Mutating an antibody Fv against a Nonomuraea Ig-like domain-containing protein

The target is an Ig-like domain-containing protein from Nonomuraea: MVGWCIAVLGAAMLAAPSTQAAGGYICVTGEFSQGRVSAENCAGNGLRDVTVIIWYGDAGTYTCRNATFYPLASHLEATGCAV

The starting heavy chain (HC) and light chain (LC), each numbered sequentially, are: VH: EVQLQESGPSLVKPSQTLSLTCSVTGDSISSKLWSWIRKFPGNKLEYMGYISYSGNTYYHPSLKSRISITRDTSKNQHYLQLSSVTTEDTATYYCANSEFDYWGEGTLVTVSA VL: DIVLTQSPATLSVTPGDSVSLSCRASQSVDNNLHWYQQKSHESPRLLIKYEDERHSGIPSRFSGSGSGTDFTLSINSVETEDFGMYFCQQIYTDFHTFGGGTKLEIK

Folding the sequences together gives this model.
Amino acid sequence: MVGWCIAVLGAAMLAAPSTQAAGGYICVTGEFSQGRVSAENCAGNGLRDVTVIIWYGDAGTYTCRNATFYPLASHLEATGCAV
Amino acid sequence: EVQLQESGPSLVKPSQTLSLTCSVTGDSISSKLWSWIRKFPGNKLEYMGYISYSGNTYYHPSLKSRISITRDTSKNQHYLQLSSVTTEDTATYYCANSEFDYWGEGTLVTVSA
Amino acid sequence: DIVLTQSPATLSVTPGDSVSLSCRASQSVDNNLHWYQQKSHESPRLLIKYEDERHSGIPSRFSGSGSGTDFTLSINSVETEDFGMYFCQQIYTDFHTFGGGTKLEIK
Repeated sequence: MVGWCIAVLGAAMLAAPSTQAAGGYICVTGEFSQGRVSAENCAGNGLRDVTVIIWYGDAGTYTCRNATFYPLASHLEATGCAV
Repeated sequence: EVQLQESGPSLVKPSQTLSLTCSVTGDSISSKLWSWIRKFPGNKLEYMGYISYSGNTYYHPSLKSRISITRDTSKNQHYLQLSSVTTEDTATYYCANSEFDYWGEGTLVTVSA
Repeated sequence: DIVLTQSPATLSVTPGDSVSLSCRASQSVDNNLHWYQQKSHESPRLLIKYEDERHSGIPSRFSGSGSGTDFTLSINSVETEDFGMYFCQQIYTDFHTFGGGTKLEIK
């Protein structure tokens, strides 16, 4: 999945261009602790000021200052994150 | 606080398999990505590969035929095996967390006949 | 692989001097570049992450700048504890690569 969407309702927010849409990820699982997100089965793009949506685990929508994406693992590490 | 510690033999003979353990405390290895890096004499650092939180492994192509990274989540350890070593594999071996803010102390492995 | 070229290879300075260390990438790595210090017999110490963000506990005399392909680590007023090796690392691809290092030594 390239780009990100909010699929909570399966509606017009799927590819939302939100005010934070510089880049983003949708991840199946993830953890949030002390401003850090570690997430798996992610699809998306962006390295700065990204929106990260986690479906399971520490589910929610996060805004993060920096991100490192591991395309082979589909794994995301992000920092400077807030709910 | 996260702590990492490498362990294993310091001397390995050519053609043998180098085997190292990374022991992690203060975090779960099944929640994050973990990396192996080595530093050759002359201060050259090489990223060897990683294991994802789900246990999938990814290896640098130059090592792909010789490297294996595995884990034991019940012991909170991950392991490096490098087969068919030569003297060119003499290096200090490190494990590190996904953010690279925690590194093990490193372990020097000398490959010598 | 993305090649990181660090220069100079050795930088000889007197404590109190201000210095700049260069890291040049063979292609853009955006802000996905880290800087490390490594002293003899120690593991690497993360100094600067994501080009310009100082890691927790790192003195303010260390700063990073650049973007894309040209990156600089600056040390304002070098202290005796700052001598050692400095490495850059790109984290833009799955197989992160390191620069060859700059040795900061006492003149």

All structures and binding effects here are computed predictions, not experimental measurements.

Trial 1 changes Y to D at LC position 50, in CDR-L2, and predicted affinity falls steeply. The tyrosine packs against target N66 and hydrogen-bonds to T68, while the variant cannot be placed reliably. Aspartate probably lacks the reach and surface to replace the ring. The starting design remains the template, the best design so far.

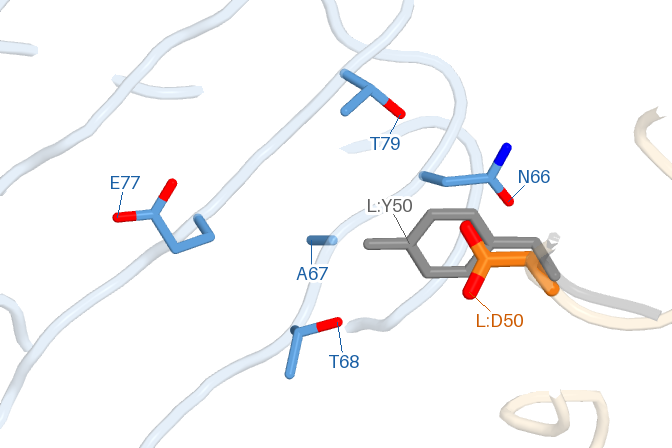
LC Y50D overlaid on the earlier pose near target N66 and T68, with the old side chain gray, the new one orange and target residues blue. Each close-up shows one of several predicted models, with close polar atoms joined by dashes; the text counts only contacts that most of the models share.

Trial 2, H to W at LC position 96 in CDR-L3, is one to drop, with much weaker predicted binding. Histidine both touches and hydrogen-bonds to target Y70. The variant's pose is uncertain, but a larger ring may not fit here.

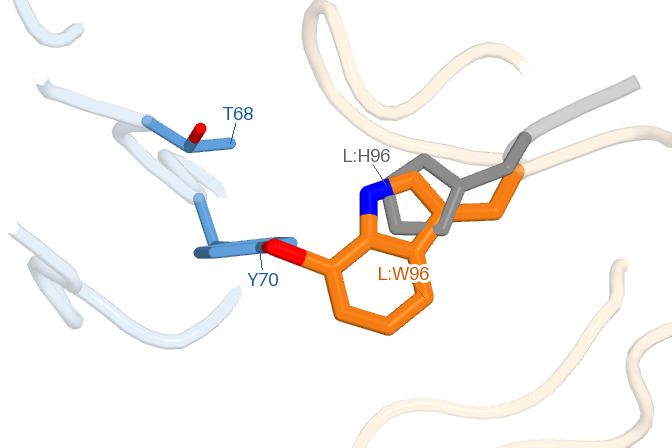
LC H96W beside target T68 and Y70.

Trial 3 pairs Y to D at HC position 53 with D to H at LC position 94, and the prediction places it far below the template. HC Y53, in CDR-H2, rests on target E40. LC D94, in CDR-L3, lies against target Y70, P71 and L72 and hydrogen-bonds to the L72 backbone. An acid beside E40 could be repelled, but no dependable pose emerges and neither mutation can be singled out.

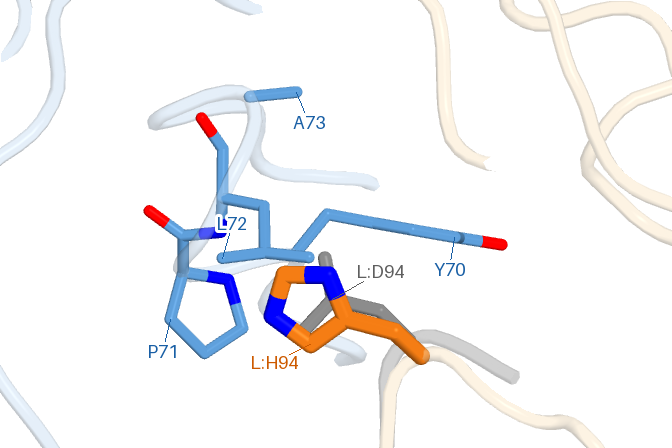
LC D94H overlaid on the earlier pose near target Y70, P71 and L72.

In trial 4, where I becomes F at LC position 91, predicted affinity slips. This CDR-L3 isoleucine sits against target T68. The variant's contacts are unresolved, though a rigid ring could plausibly crowd the spot.

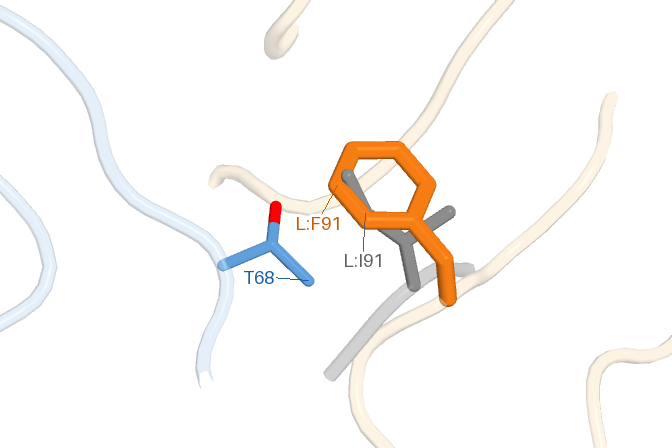
LC I91F beside target T68.

Trial 5, Y to W at HC position 50 with N to G at LC position 32, is set aside for weaker predicted binding. HC Y50, in CDR-H2, covers target Y70 and A73, and LC N32, in CDR-L1, touches target L47. One mutation adds bulk and the other removes a side chain. With the pose in doubt, either could be responsible.

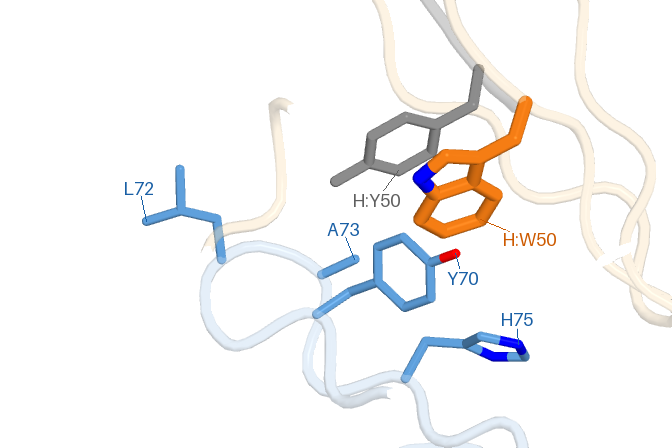
HC Y50W near target Y70, A73 and H75.

Trial 6 combines Y to W at HC position 58 with D to I at LC position 94, and is computed to fall well below the template. Both original residues hydrogen-bond to the target L72 backbone, and HC Y58, in CDR-H2, also lies against L72 and A73. Isoleucine's side chain cannot hydrogen-bond and tryptophan lacks the hydroxyl, which may matter, but the variant has no trustworthy pose.

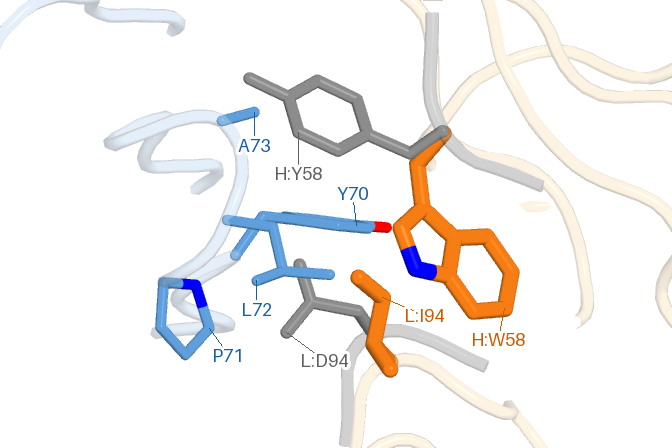
LC D94I and HC Y58W overlaid on the earlier pose near target L72 and A73.

In trial 7, with N to L at LC position 32 and Y to H at LC position 50, predicted affinity drops sharply. The original residues contact target L47, N66 and T68, and the new contacts cannot be established. As in trial 1, shortening LC Y50 may be costly, although the leucine could contribute.

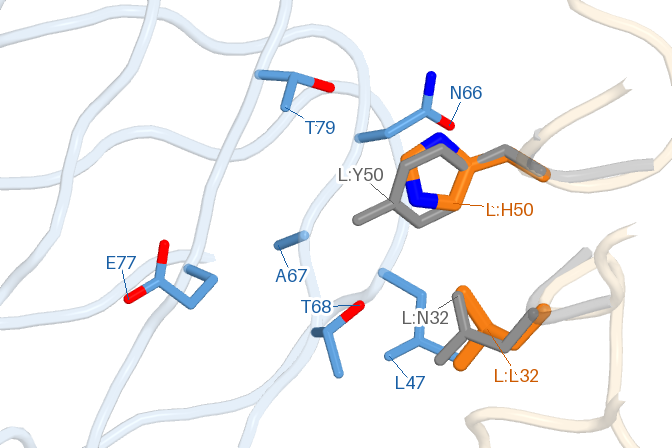
LC N32L and Y50H overlaid on the earlier pose near target L47, N66 and T68.

Trial 8, S to T at HC position 52 in CDR-H2, is a keeper, predicted to bind far better. Serine only grazes target E40 and A73, whereas threonine hydrogen-bonds to E40 and packs against H75. Its extra methyl probably fills space and orients the hydroxyl. HC L33 also gains contacts with target E77, and HC Y53 bonds to the G30 backbone, though HC Y58 loses its bond to L72. This variant becomes the template.

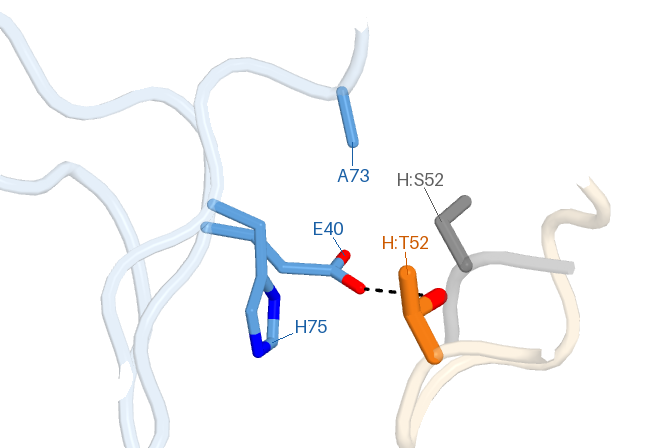
HC S52T near target E40, A73 and H75.

Trial 9 changes Y to K at HC position 53, and the prediction puts it about level with the template. Lysine gives up the hydrogen bonds to target T29 and G30, but still lies along E31, S38, E40 and H75 and bonds to the S38 backbone. A long, positive side chain near two glutamates may offset the loss. The template keeps its tyrosine.

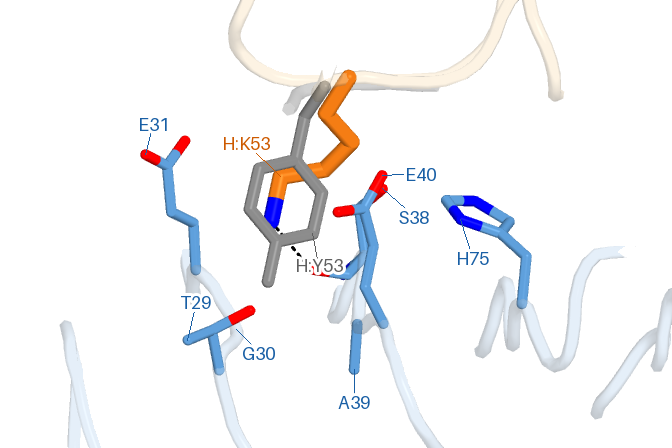
HC Y53K among target T29, E31, S38 and E40.

In trial 10, where D becomes E at LC position 94, predicted affinity falls a long way. Glutamate retains the packing on target Y70 and L72 and the L72 backbone bond, and also touches P71. These contacts do not explain the loss, though the extra carbon may strain a close fit.

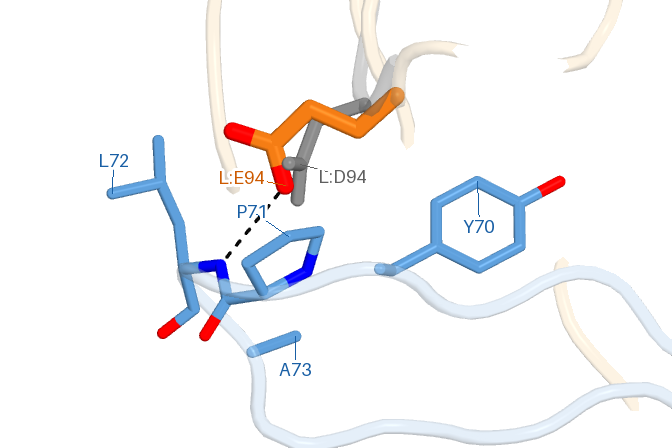
LC D94E beside target Y70, P71 and L72.

Trial 11, E to F at HC position 99 in CDR-H3, is kept for better predicted binding. Glutamate forms a salt bridge with target R36, while phenylalanine spreads across R36, E77 and T79. Covering these side chains, and removing an acid near E77, seems worth more than the charge pair. Elsewhere, HC S31 and K32 engage target E31, and HC L33 loses E77. The template now carries HC T52 and F99.

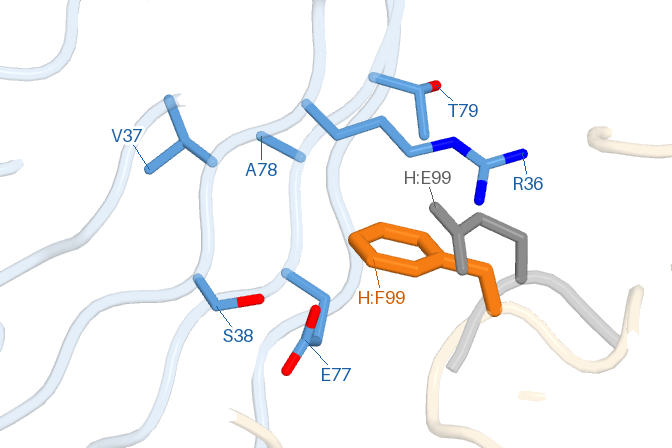
HC E99F near target R36, E77 and T79.

Trial 12 changes D to G at LC position 94 and is modelled far below the template. Glycine hardly reaches target Y70 and loses both the packing and the hydrogen bond at L72. Since a longer acid also fares badly, the site appears to need aspartate's particular size and polarity.

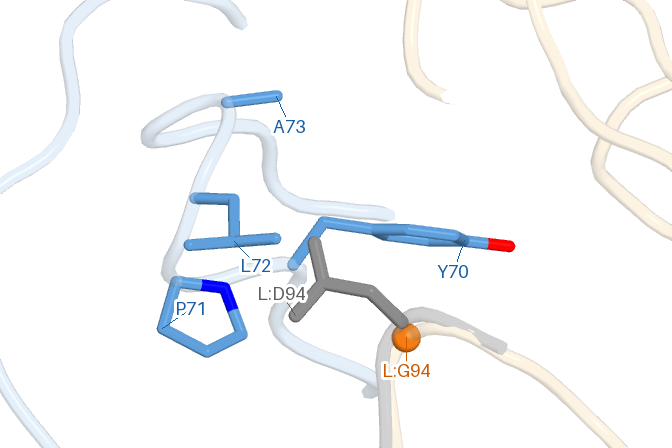
LC D94G near target Y70 and L72.

In trial 13, where S becomes R at HC position 98 in CDR-H3, predicted affinity declines steeply. Serine hydrogen-bonds to target E77, and arginine makes a salt bridge there instead, while HC S31 loses its bond to target E31. The new charge pair looks attractive, but arginine may be too large or too near target R36.

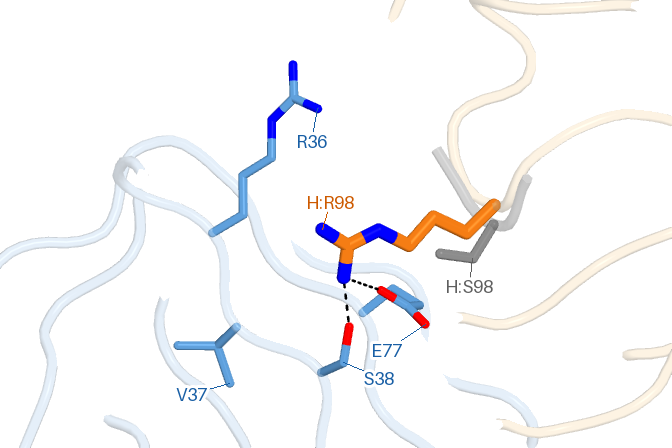
HC S98R near target R36 and E77.

Trial 14, Y to R at HC position 58, is discarded, with far poorer predicted binding. Tyrosine covers target L72 and A73, but arginine reaches only L72. A flexible, charged side chain probably suits this nonpolar patch less well than tyrosine's ring.

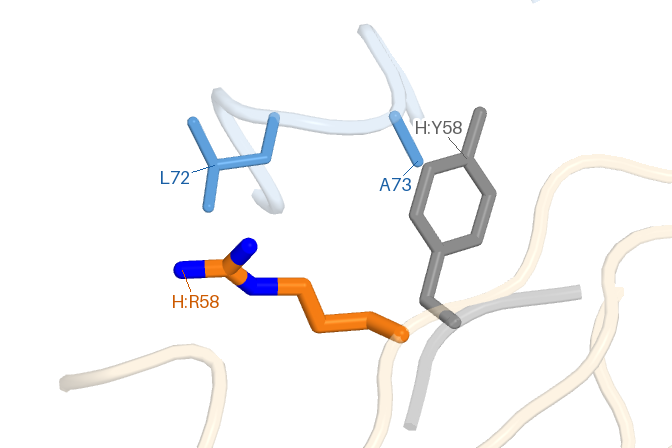
HC Y58R beside target L72 and A73.

Trial 15 pairs K to S at HC position 32 with I to V at LC position 91, and the prediction places it above the template. The CDR-H1 lysine's salt bridge to target E31 goes, and serine only brushes S38 and E77. Valine keeps the contact with target T68, while HC Y53 gains hydrogen bonds to T29 and packing on S38. Smaller side chains may let the loops settle closer, but neither mutation can be credited alone. Both enter the template.

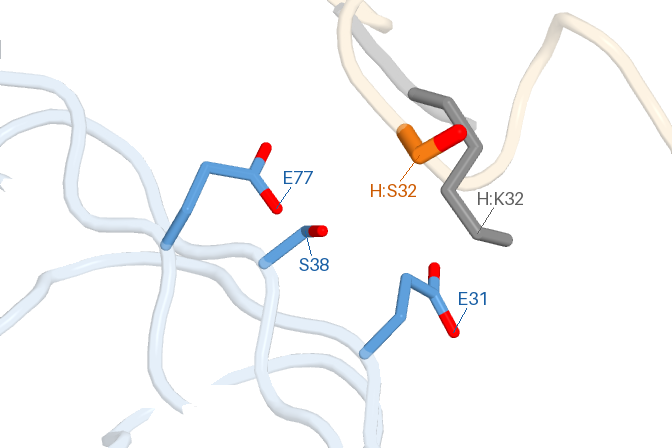
HC K32S near target E31, S38 and E77.

In trial 16, where Y becomes P at HC position 50, predicted affinity plunges. Proline has no lasting target contact, so this position no longer covers Y70 and A73. HC N56 and Y58 pick up contacts there, but HC Y53 loses several of its own. Proline may distort the strand leading into CDR-H2.

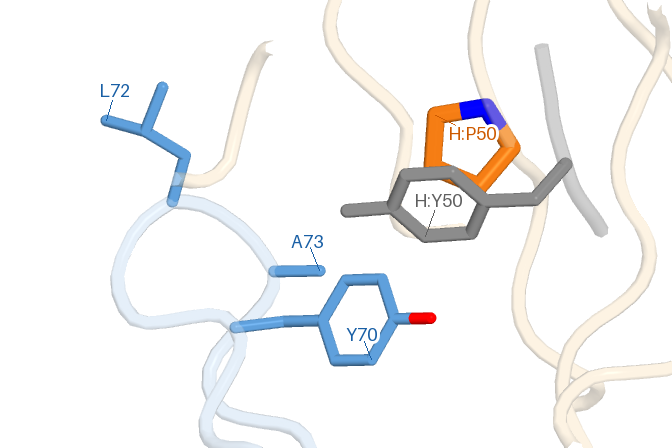
HC Y50P near target Y70 and A73.

Trial 17, S to K at HC position 31 in CDR-H1, brings no clear predicted gain or loss. Serine skims target E31 and S38, and lysine leans on E31 without forming a salt bridge. The position seems peripheral, and serine stays.

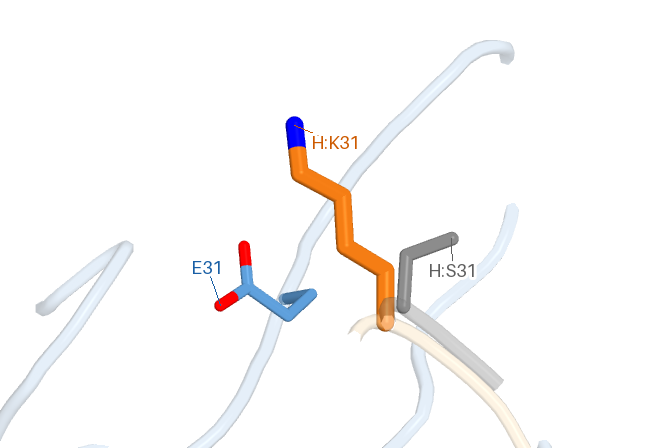
HC S31K beside target E31.

Trial 18 combines F to Y at HC position 99 with H to Y at LC position 96, and is computed to land far below the template. HC Y99 adds contact with target A78 and a hydrogen bond to E77. LC Y96 still touches target Y70 but bonds to the F69 backbone instead. HC Y53 loses backbone bonds to target T29 and E40, suggesting a shifted fit. Trial 2 casts suspicion on the larger ring at LC 96, but the two effects are not separated.

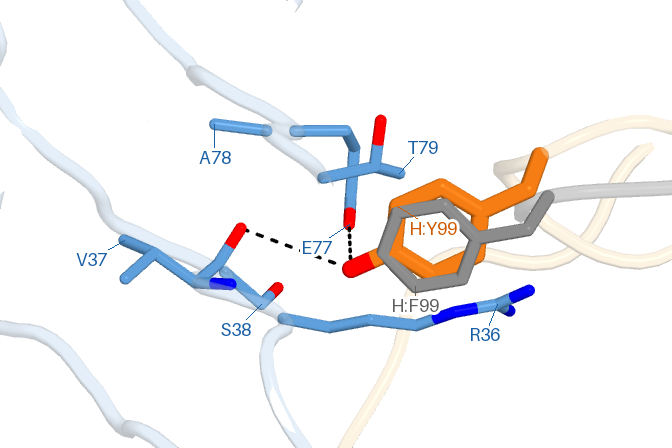
HC F99Y near target R36, E77, A78 and T79.

The best design is the trial 15 template, carrying HC K32S, S52T and E99F and LC I91V. It has a confidently modelled interface and is predicted to bind far better than the start: VH: EVQLQESGPSLVKPSQTLSLTCSVTGDSISSSLWSWIRKFPGNKLEYMGYITYSGNTYYHPSLKSRISITRDTSKNQHYLQLSSVTTEDTATYYCANSFFDYWGEGTLVTVSA VL: DIVLTQSPATLSVTPGDSVSLSCRASQSVDNNLHWYQQKSHESPRLLIKYEDERHSGIPSRFSGSGSGTDFTLSINSVETEDFGMYFCQQVYTDFHTFGGGTKLEIK

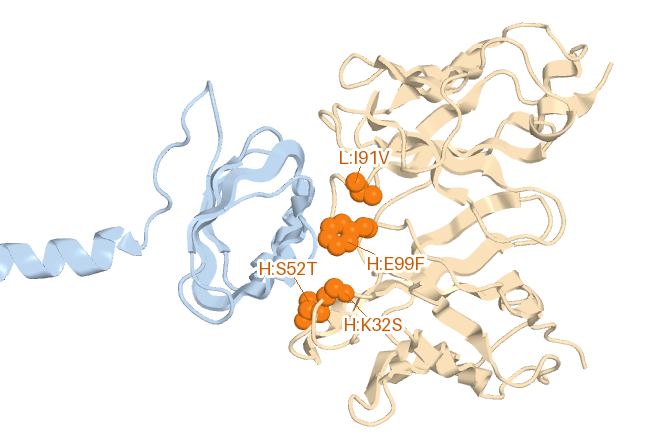
The final complex, with the target pale blue, the binder pale orange and the side chains that differ from the start as orange spheres.

Against this target, the predictions favor a small, branched hydroxyl side chain at HC 52 for target E40 and H75, and a phenyl ring at HC 99 across R36, E77 and T79. They favor keeping tyrosines at HC 50 and 58 over target Y70, L72 and A73, and at LC 50 against N66 and T68. Aspartate at LC 94 suits the L72 backbone, histidine at LC 96 suits Y70, and serine at HC 98 suits E77. Serine at HC 32 and valine at LC 91 are favored as a pair, while HC 31 and 53 tolerate lysine without benefit.

The predictions argue against larger rings at LC 91 and 96, arginine at HC 58 or 98, proline at HC 50, and replacing LC D94 even with glutamate. Overall, they favor close fit over added salt bridges.